Interface determinants of a nanobody designed against a DUF2190 family protein

A proline set within a strand, an unusual place for this residue, distinguishes the site examined here on the DUF2190 family protein of Bradyrhizobium elkanii. Around it lie strands and loops rich in serine, threonine, asparagine and glycine.

Target sequence: MRRREAGHLGFPSCSHSTSRASIAHPKITHMKNQTQKGDAVTVVAPAGGMVSGNGYLFGSMFGIAAETVAAGVSTTLWLVGCYTLPKNSAEAWTFGALIYWDPVTNGGQCTITPGTLKKIGVATAAASNPSPTGNVRLNGVFTS

Starting nanobody (VHH) sequence: EVQLVESGGGLVQAGGSLRLSCVASGIPISLYLMAWYRQPPGNERDWVATIRGGGTDYADSVKGRFTVSRDNAKNTLYLQMNSLEPEDTATYYCWDFNRDIWGQGTLVTVSS

Modelled complex:
Amino acid sequence: MRRREAGHLGFPSCSHSTSRASIAHPKITHMKNQTQKGDAVTVVAPAGGMVSGNGYLFGSMFGIAAETVAAGVSTTLWLVGCYTLPKNSAEAWTFGALIYWDPVTNGGQCTITPGTLKKIGVATAAASNPSPTGNVRLNGVFTS
Amino acid sequence: EVQLVESGGGLVQAGGSLRLSCVASGIPISLYLMAWYRQPPGNERDWVATIRGGGTDYADSVKGRFTVSRDNAKNTLYLQMNSLEPEDTATYYCWDFNRDIWGQGTLVTVSS
């Protein structure tokens, strides 16, 4: 009068249904005309050399020195990324403010005042007035 | 190892003067930007003064009373503090911008 049913169903294997041609993705290869990624470039340090972490303007190209080197030495200049840079201390910055480079005042500093200066990026944090530095994301392009 | 060591703090009466020193080891002090900050009791660090290749700059609260300088031969950053006020009471720190290195601080207490 008592029967236990084993309530387990055996299913056929479904192995046949999963095989299909996926979208073939070509292997990513670097193009033969690419010389580097362009996030950084090689420059020759100008008279006076370069100091790691400082900003430098080469014509219309602005970047951050990777190393401290003497004048005439080849080195890396980073053109993109987020950096803390010297600023005009008498300015308050807001998040997203346009940032310009003054290559003369105090040996080089950021400002929110455009004038004829080159735009180098945007503020990534507020900065109080007064304060000595601000946070900038570099745009990685030149400006006129 | 790179270190910054502040000294010259102490107790002084209002209207008095102190000179703080920050001696660097393992790096040349002639780097582009050096600064003084201070932390009043129970508050956050506040910027005081900056020295860099193009000159010096000061917070409004200390302008005319404090002078920052450096001596590359002694590898030392200085802060001359004159006409001290009780509000100048803080732990004073030196900072190397390029390496993001802080000293351990020196306490200045200005009594009325």

Residues are numbered sequentially along each chain, not by an antibody scheme. All structures and binding effects are computed estimates that await experimental testing.

In the starting model, the binder's CDR3 lays Phe97 across target Thr84, Leu85, Pro86 (the strand proline) and Thr133. Binder Trp95 also meets Thr133, while Asn98 hydrogen-bonds to target Asn54 and the Ser52 backbone. Leu33 of CDR1 rests on Pro86, and framework Trp47 covers target Ser89, Pro130, Ser131 and Pro132. From CDR2, Arg52 lies against target Asn106 and hydrogen-bonds to Gln109, while Asp57 hydrogen-bonds to Ser89. Each candidate makes binder substitutions in the running best, initially this design.

(1) L31I with N98Q is predicted to be deleterious. Leu31 only grazes target Val51, whereas Asn98 makes two hydrogen bonds that the longer glutamine might misalign. The candidate has no reliable pose, however, and neither substitution is tested alone.

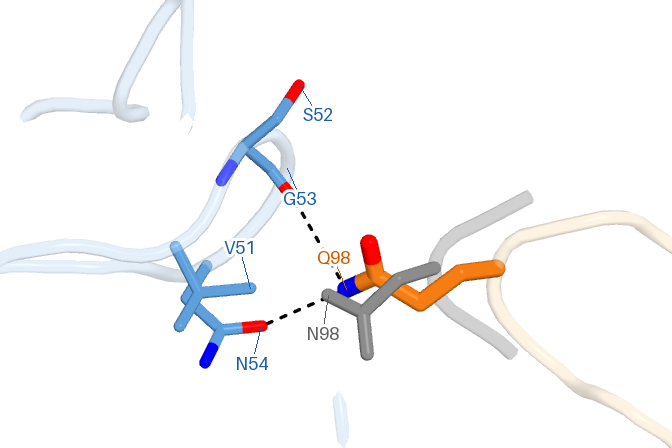
N98Q beside target Val51, Ser52, Gly53 and Asn54, with the old side chain gray, the new one orange and target residues blue. Each close-up shows one of several predicted models, with close polar atoms joined by dashes; only those that persist from model to model count as bonds in the text.

(2) Y32R with G55D is expected to hurt severely. Beforehand, Tyr32 has no stable target contact and Gly55 merely brushes target Asn106. The substitutions add two charges near a largely uncharged site, but the model cannot place this candidate confidently, leaving the cause open.

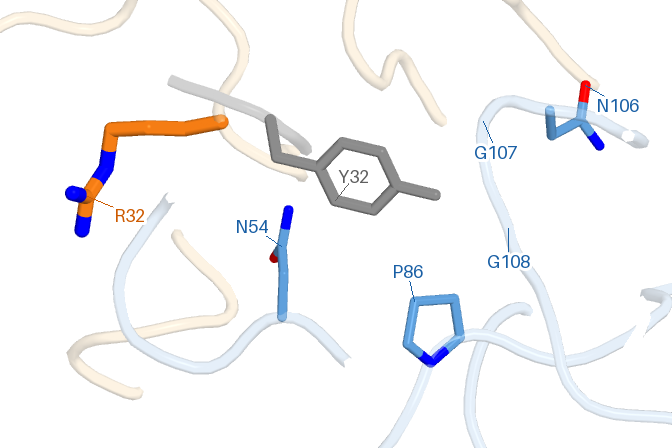
Y32R with target Asn54, Pro86 and Asn106 to Gly108.

(3) G55F alone is predicted to be damaging. The new ring packs against target Asn106 and Gly107, but the pose shifts: binder Phe97 leaves Leu85 and Pro86, and Asn98 loses its bond to Asn54. The losses in CDR3 plausibly outweigh the local gain.

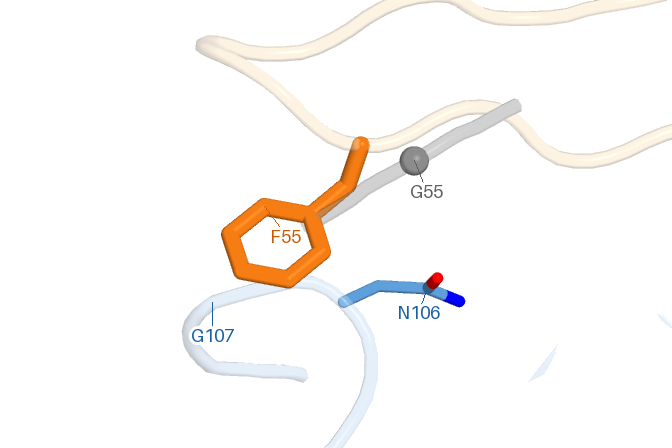
G55F beside target Asn106 and Gly107.

(4) F97W is predicted to be strongly deleterious. Phenylalanine spans four target strand residues, and with tryptophan no dependable pose emerges. The larger indole may not fit this surface, suggesting that aromatic character alone is insufficient.

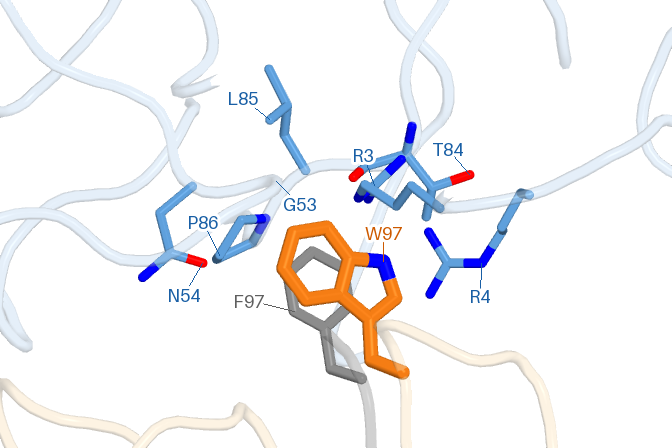
F97W with target residues including Gly53, Asn54 and Thr84 to Pro86.

(5) Combining L33P with F97W is expected to hurt greatly. Both original side chains contact target Pro86, and the candidate's placement is uncertain. Proline could distort the binder's backbone, although F97W is already very unfavorable by itself.

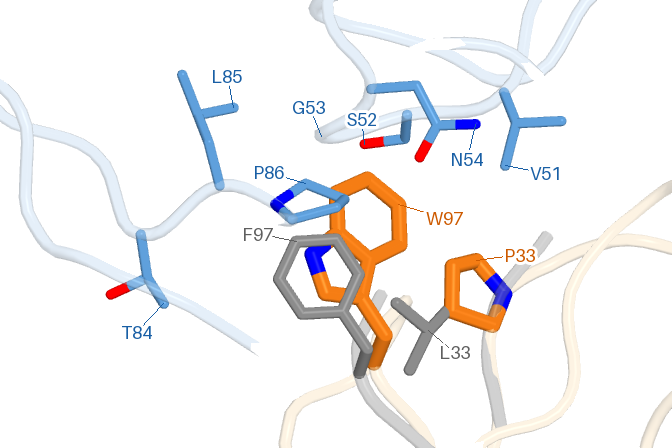
F97W and L33P laid onto the earlier design's pose, with target Val51 to Asn54 and Thr84 to Pro86.

(6) G55F with A59P is predicted to be beneficial, and the pair enters the running best. Phe55 again covers target Asn106 and Gly107, while Pro59 packs against target Pro130, which alanine hardly reaches. Binder Leu33 and Phe97 both lose Pro86. Only A59P separates this candidate from the third, so proline earns credit in this background, perhaps through ring-to-ring packing or a stiffer backbone.

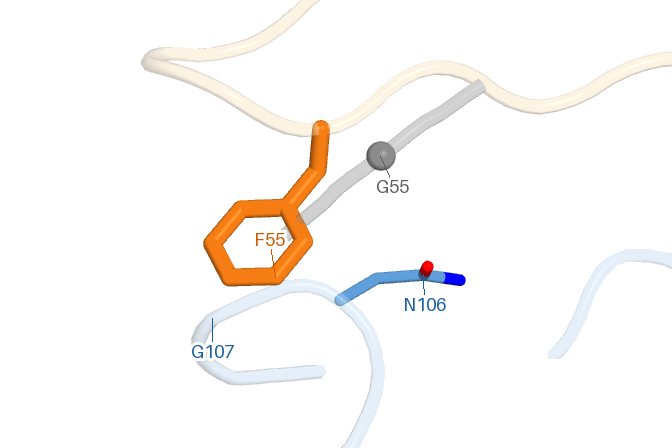
G55F with target Asn106 and Gly107.

(7) R52I with F55K is predicted to be highly damaging. In the running best, Arg52 lies on target Pro86 and hydrogen-bonds to the Gly108 backbone. Isoleucine, whose side chain cannot donate such a bond, meets Asn106 instead, and Lys55 only skims that residue. Binder Leu33 regains Pro86, apparently too little compensation.

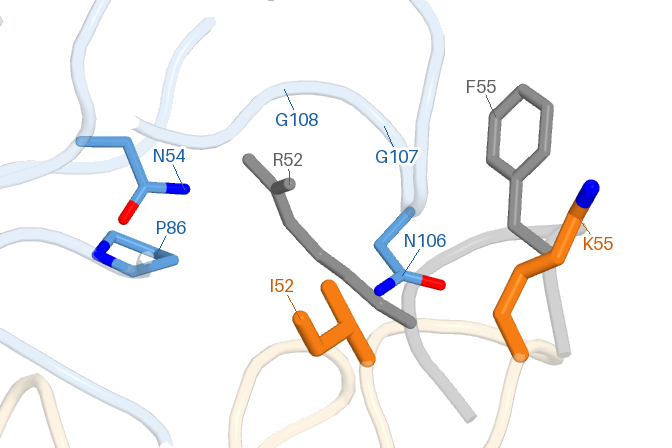
R52I and F55K with target Asn54, Pro86 and Asn106 to Gly108.

(8) Together, T50I and F55T are predicted to be strongly deleterious. Ile50 tightens a marginal contact with target Pro132, and Thr55 trades ring packing for a hydrogen bond to Asn106. The binder moves, gaining contacts with target Pro86 and Val51, while its Pro59 leaves Pro130 and its Phe97 leaves Thr133. The new contacts seem a poor exchange for the old.

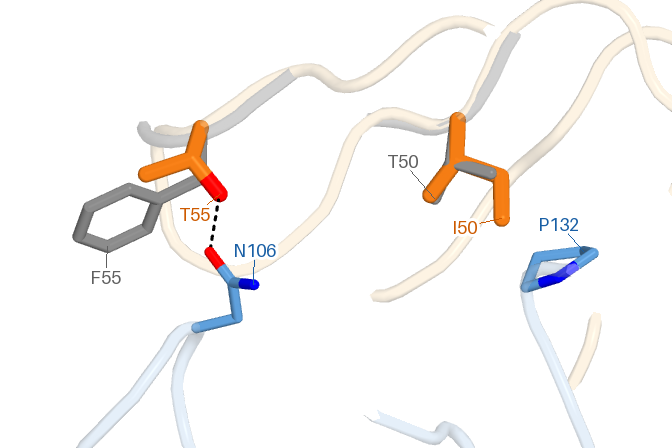
F55T and T50I near target Asn106 and Pro132, with the old binder laid onto the new pose.

(9) T56G is expected to hurt. Threonine's faint contact with target Asn106 disappears and neighboring Phe55 loses target Gly107, although Leu33 recovers Pro86. Glycine's flexibility may loosen the CDR2 segment that presents the ring.

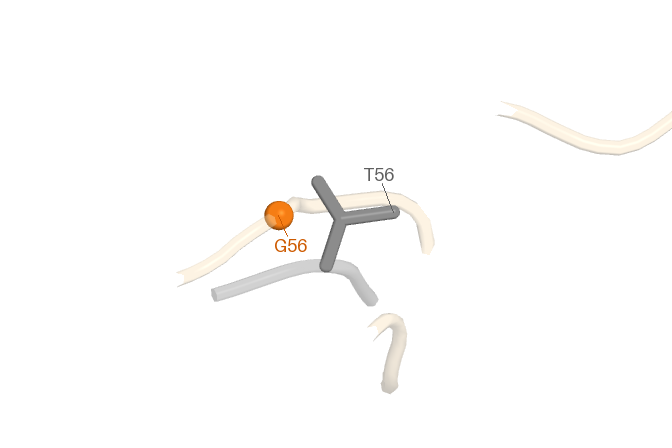
T56G, with no target residue near enough to draw.

(10) F55L with F97N is predicted to be severely damaging. It removes two aromatic rings, one from target Asn106 and Gly107, the other from Thr84 and Thr133. Lost packing is a reasonable explanation, but no trustworthy pose supports it and the two effects cannot be separated.

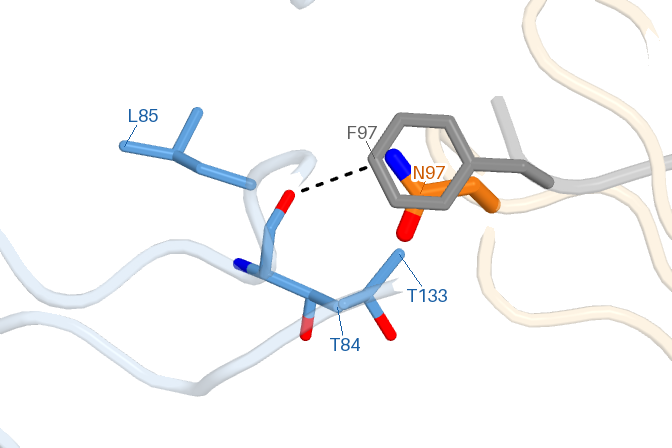
F97N with target Thr84, Leu85 and Thr133.

(11) Pairing P59T with F97Y is expected to hurt greatly. The proline facing target Pro130 is replaced, and the ring facing Thr84 and Thr133 acquires a hydroxyl that could be costly to bury. The pose is unresolved, and either substitution may be responsible.

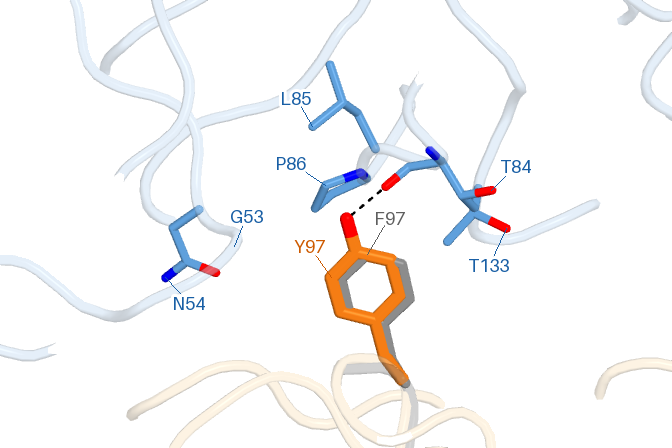
F97Y with target Gly53, Asn54, Thr84 to Pro86 and Thr133.

(12) F55N with T56V is predicted to be neutral, and the running best stands. Asn55 keeps the packing against target Asn106 but not Gly107, Val56 touches Asn106 as lightly as threonine does, and Leu33 regains Pro86. Position 55 apparently need not be aromatic, at least beside valine.

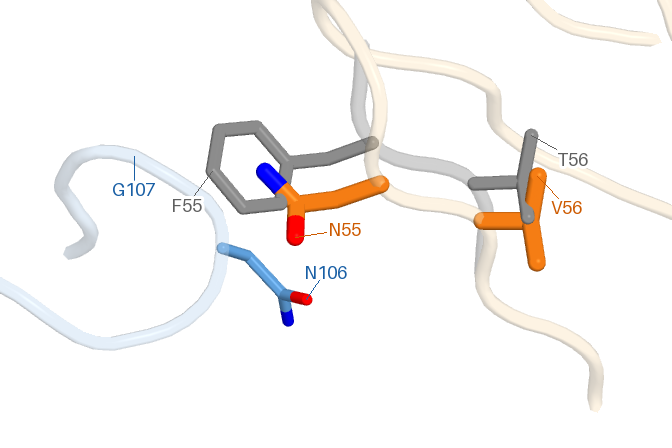
F55N and T56V beside target Asn106 and Gly107.

(13) S30A with G54D is predicted to be advantageous, and both are carried forward. Neither position holds a steady target contact before or after, yet binder Leu33 and Phe97 both return to Pro86. An indirect effect on loop conformation is plausible, though it cannot be assigned to either substitution.

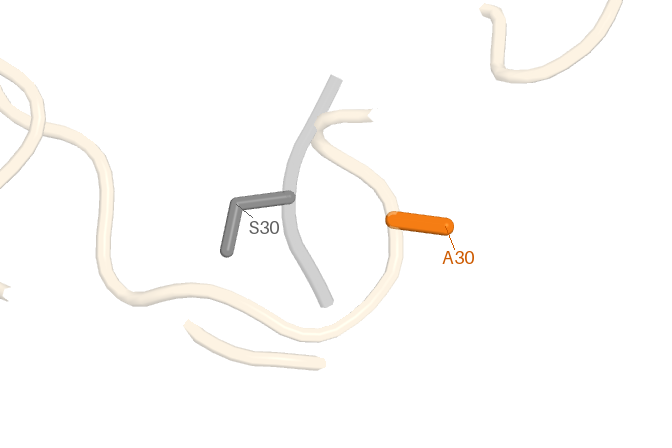
S30A with the old binder laid onto the new pose and no target residue near enough to draw.

(14) L31W with F55N is predicted to be deleterious. Leu31 now packs against target Val51, which the bulkier tryptophan only grazes, and Asn55 keeps Asn106 but loses Gly107. Since F55N is tolerated in candidate 12, suspicion falls on L31W, although the backgrounds differ.

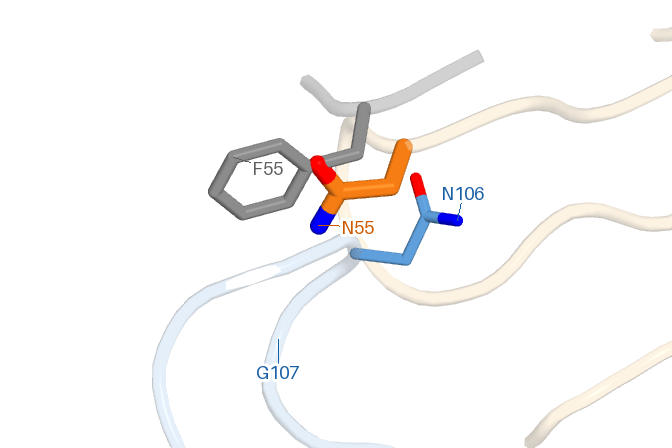
F55N beside target Asn106 and Gly107.

(15) T50W with W95N is expected to hurt. Trp50 lies against target Asn106 and Pro132, where threonine scarcely reaches the latter, but Asn95 gives up tryptophan's contact with Thr133. Added bulk in CDR2 seemingly cannot replace this CDR3 packing, and may carry its own cost.

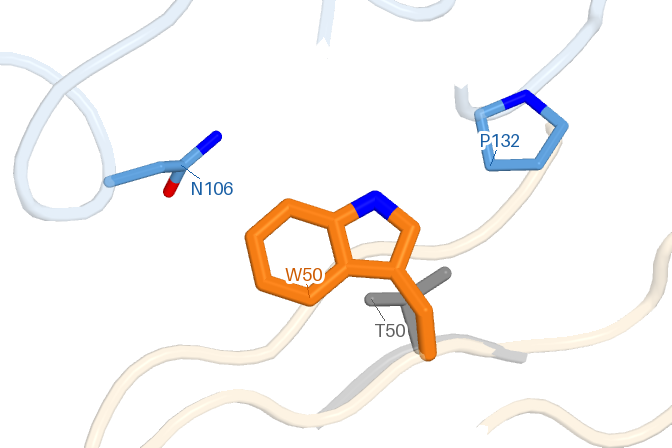
T50W with target Asn106 and Pro132.

(16) Y32S is predicted to be beneficial and joins the running best. By this stage Tyr32 packs against target Val51 and hydrogen-bonds to Thr68, whereas serine makes no lasting contact. The contacts do not explain the gain; a smaller residue might let CDR1 settle with less strain.

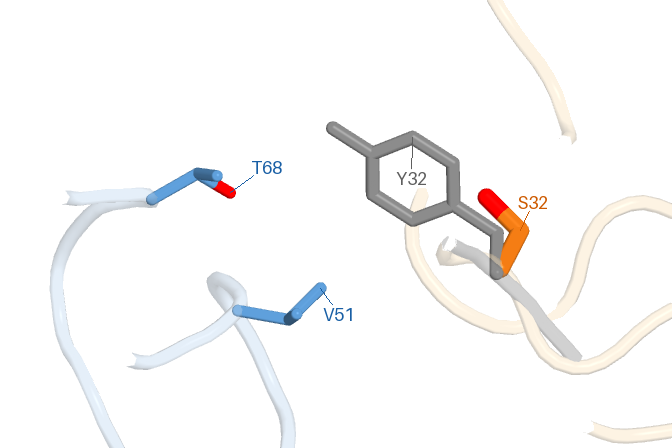
Y32S with target Val51 and Thr68.

Candidate 16 is the best overall. It carries S30A, Y32S, G54D, G55F and A59P, has a confidently modelled interface, and is predicted to improve greatly on the start.

Final sequence: EVQLVESGGGLVQAGGSLRLSCVASGIPIALSLMAWYRQPPGNERDWVATIRGDFTDYPDSVKGRFTVSRDNAKNTLYLQMNSLEPEDTATYYCWDFNRDIWGQGTLVTVSS

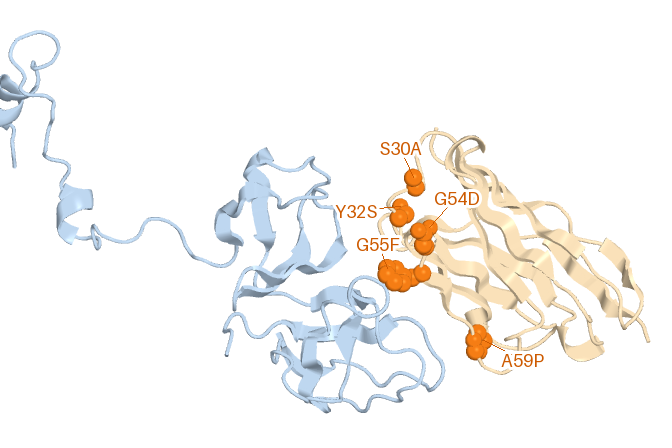
The final complex, with the target pale blue, the binder pale orange and side chains that differ from the start as orange spheres.

The predictions favor a binder that covers the target's strands with hydrophobic side chains: Phe97 across Thr84 to Pro86 and Thr133, Trp95 on Thr133, and Leu33 on Pro86. On the target's loops, binder Trp47 and Pro59 meet the Pro130 to Pro132 segment, Leu31 meets Val51, and Phe55 meets Asn106 and Gly107. Phe55 is favored only alongside Pro59, and asparagine can replace it in one context. Polar side chains complete the interface, with binder Arg52 bonding to the Gly107 and Gly108 backbone, Asp57 to Ser89, and Asn98 to Asn54 and the Ser52 backbone. Trp47 and Asp57 are never varied, so their roles rest on modelled contacts alone.

Outside direct contact, the predictions favor serine at binder position 32 and Ala30 paired with Asp54. They disfavor tryptophan at 97, glycine at 56, and new contacts that pull Phe97 off part of its strand surface. Other replacements of Phe97, and those of Leu31, Arg52, Pro59, Trp95 and Asn98, also look unfavorable, though that evidence comes only from paired substitutions.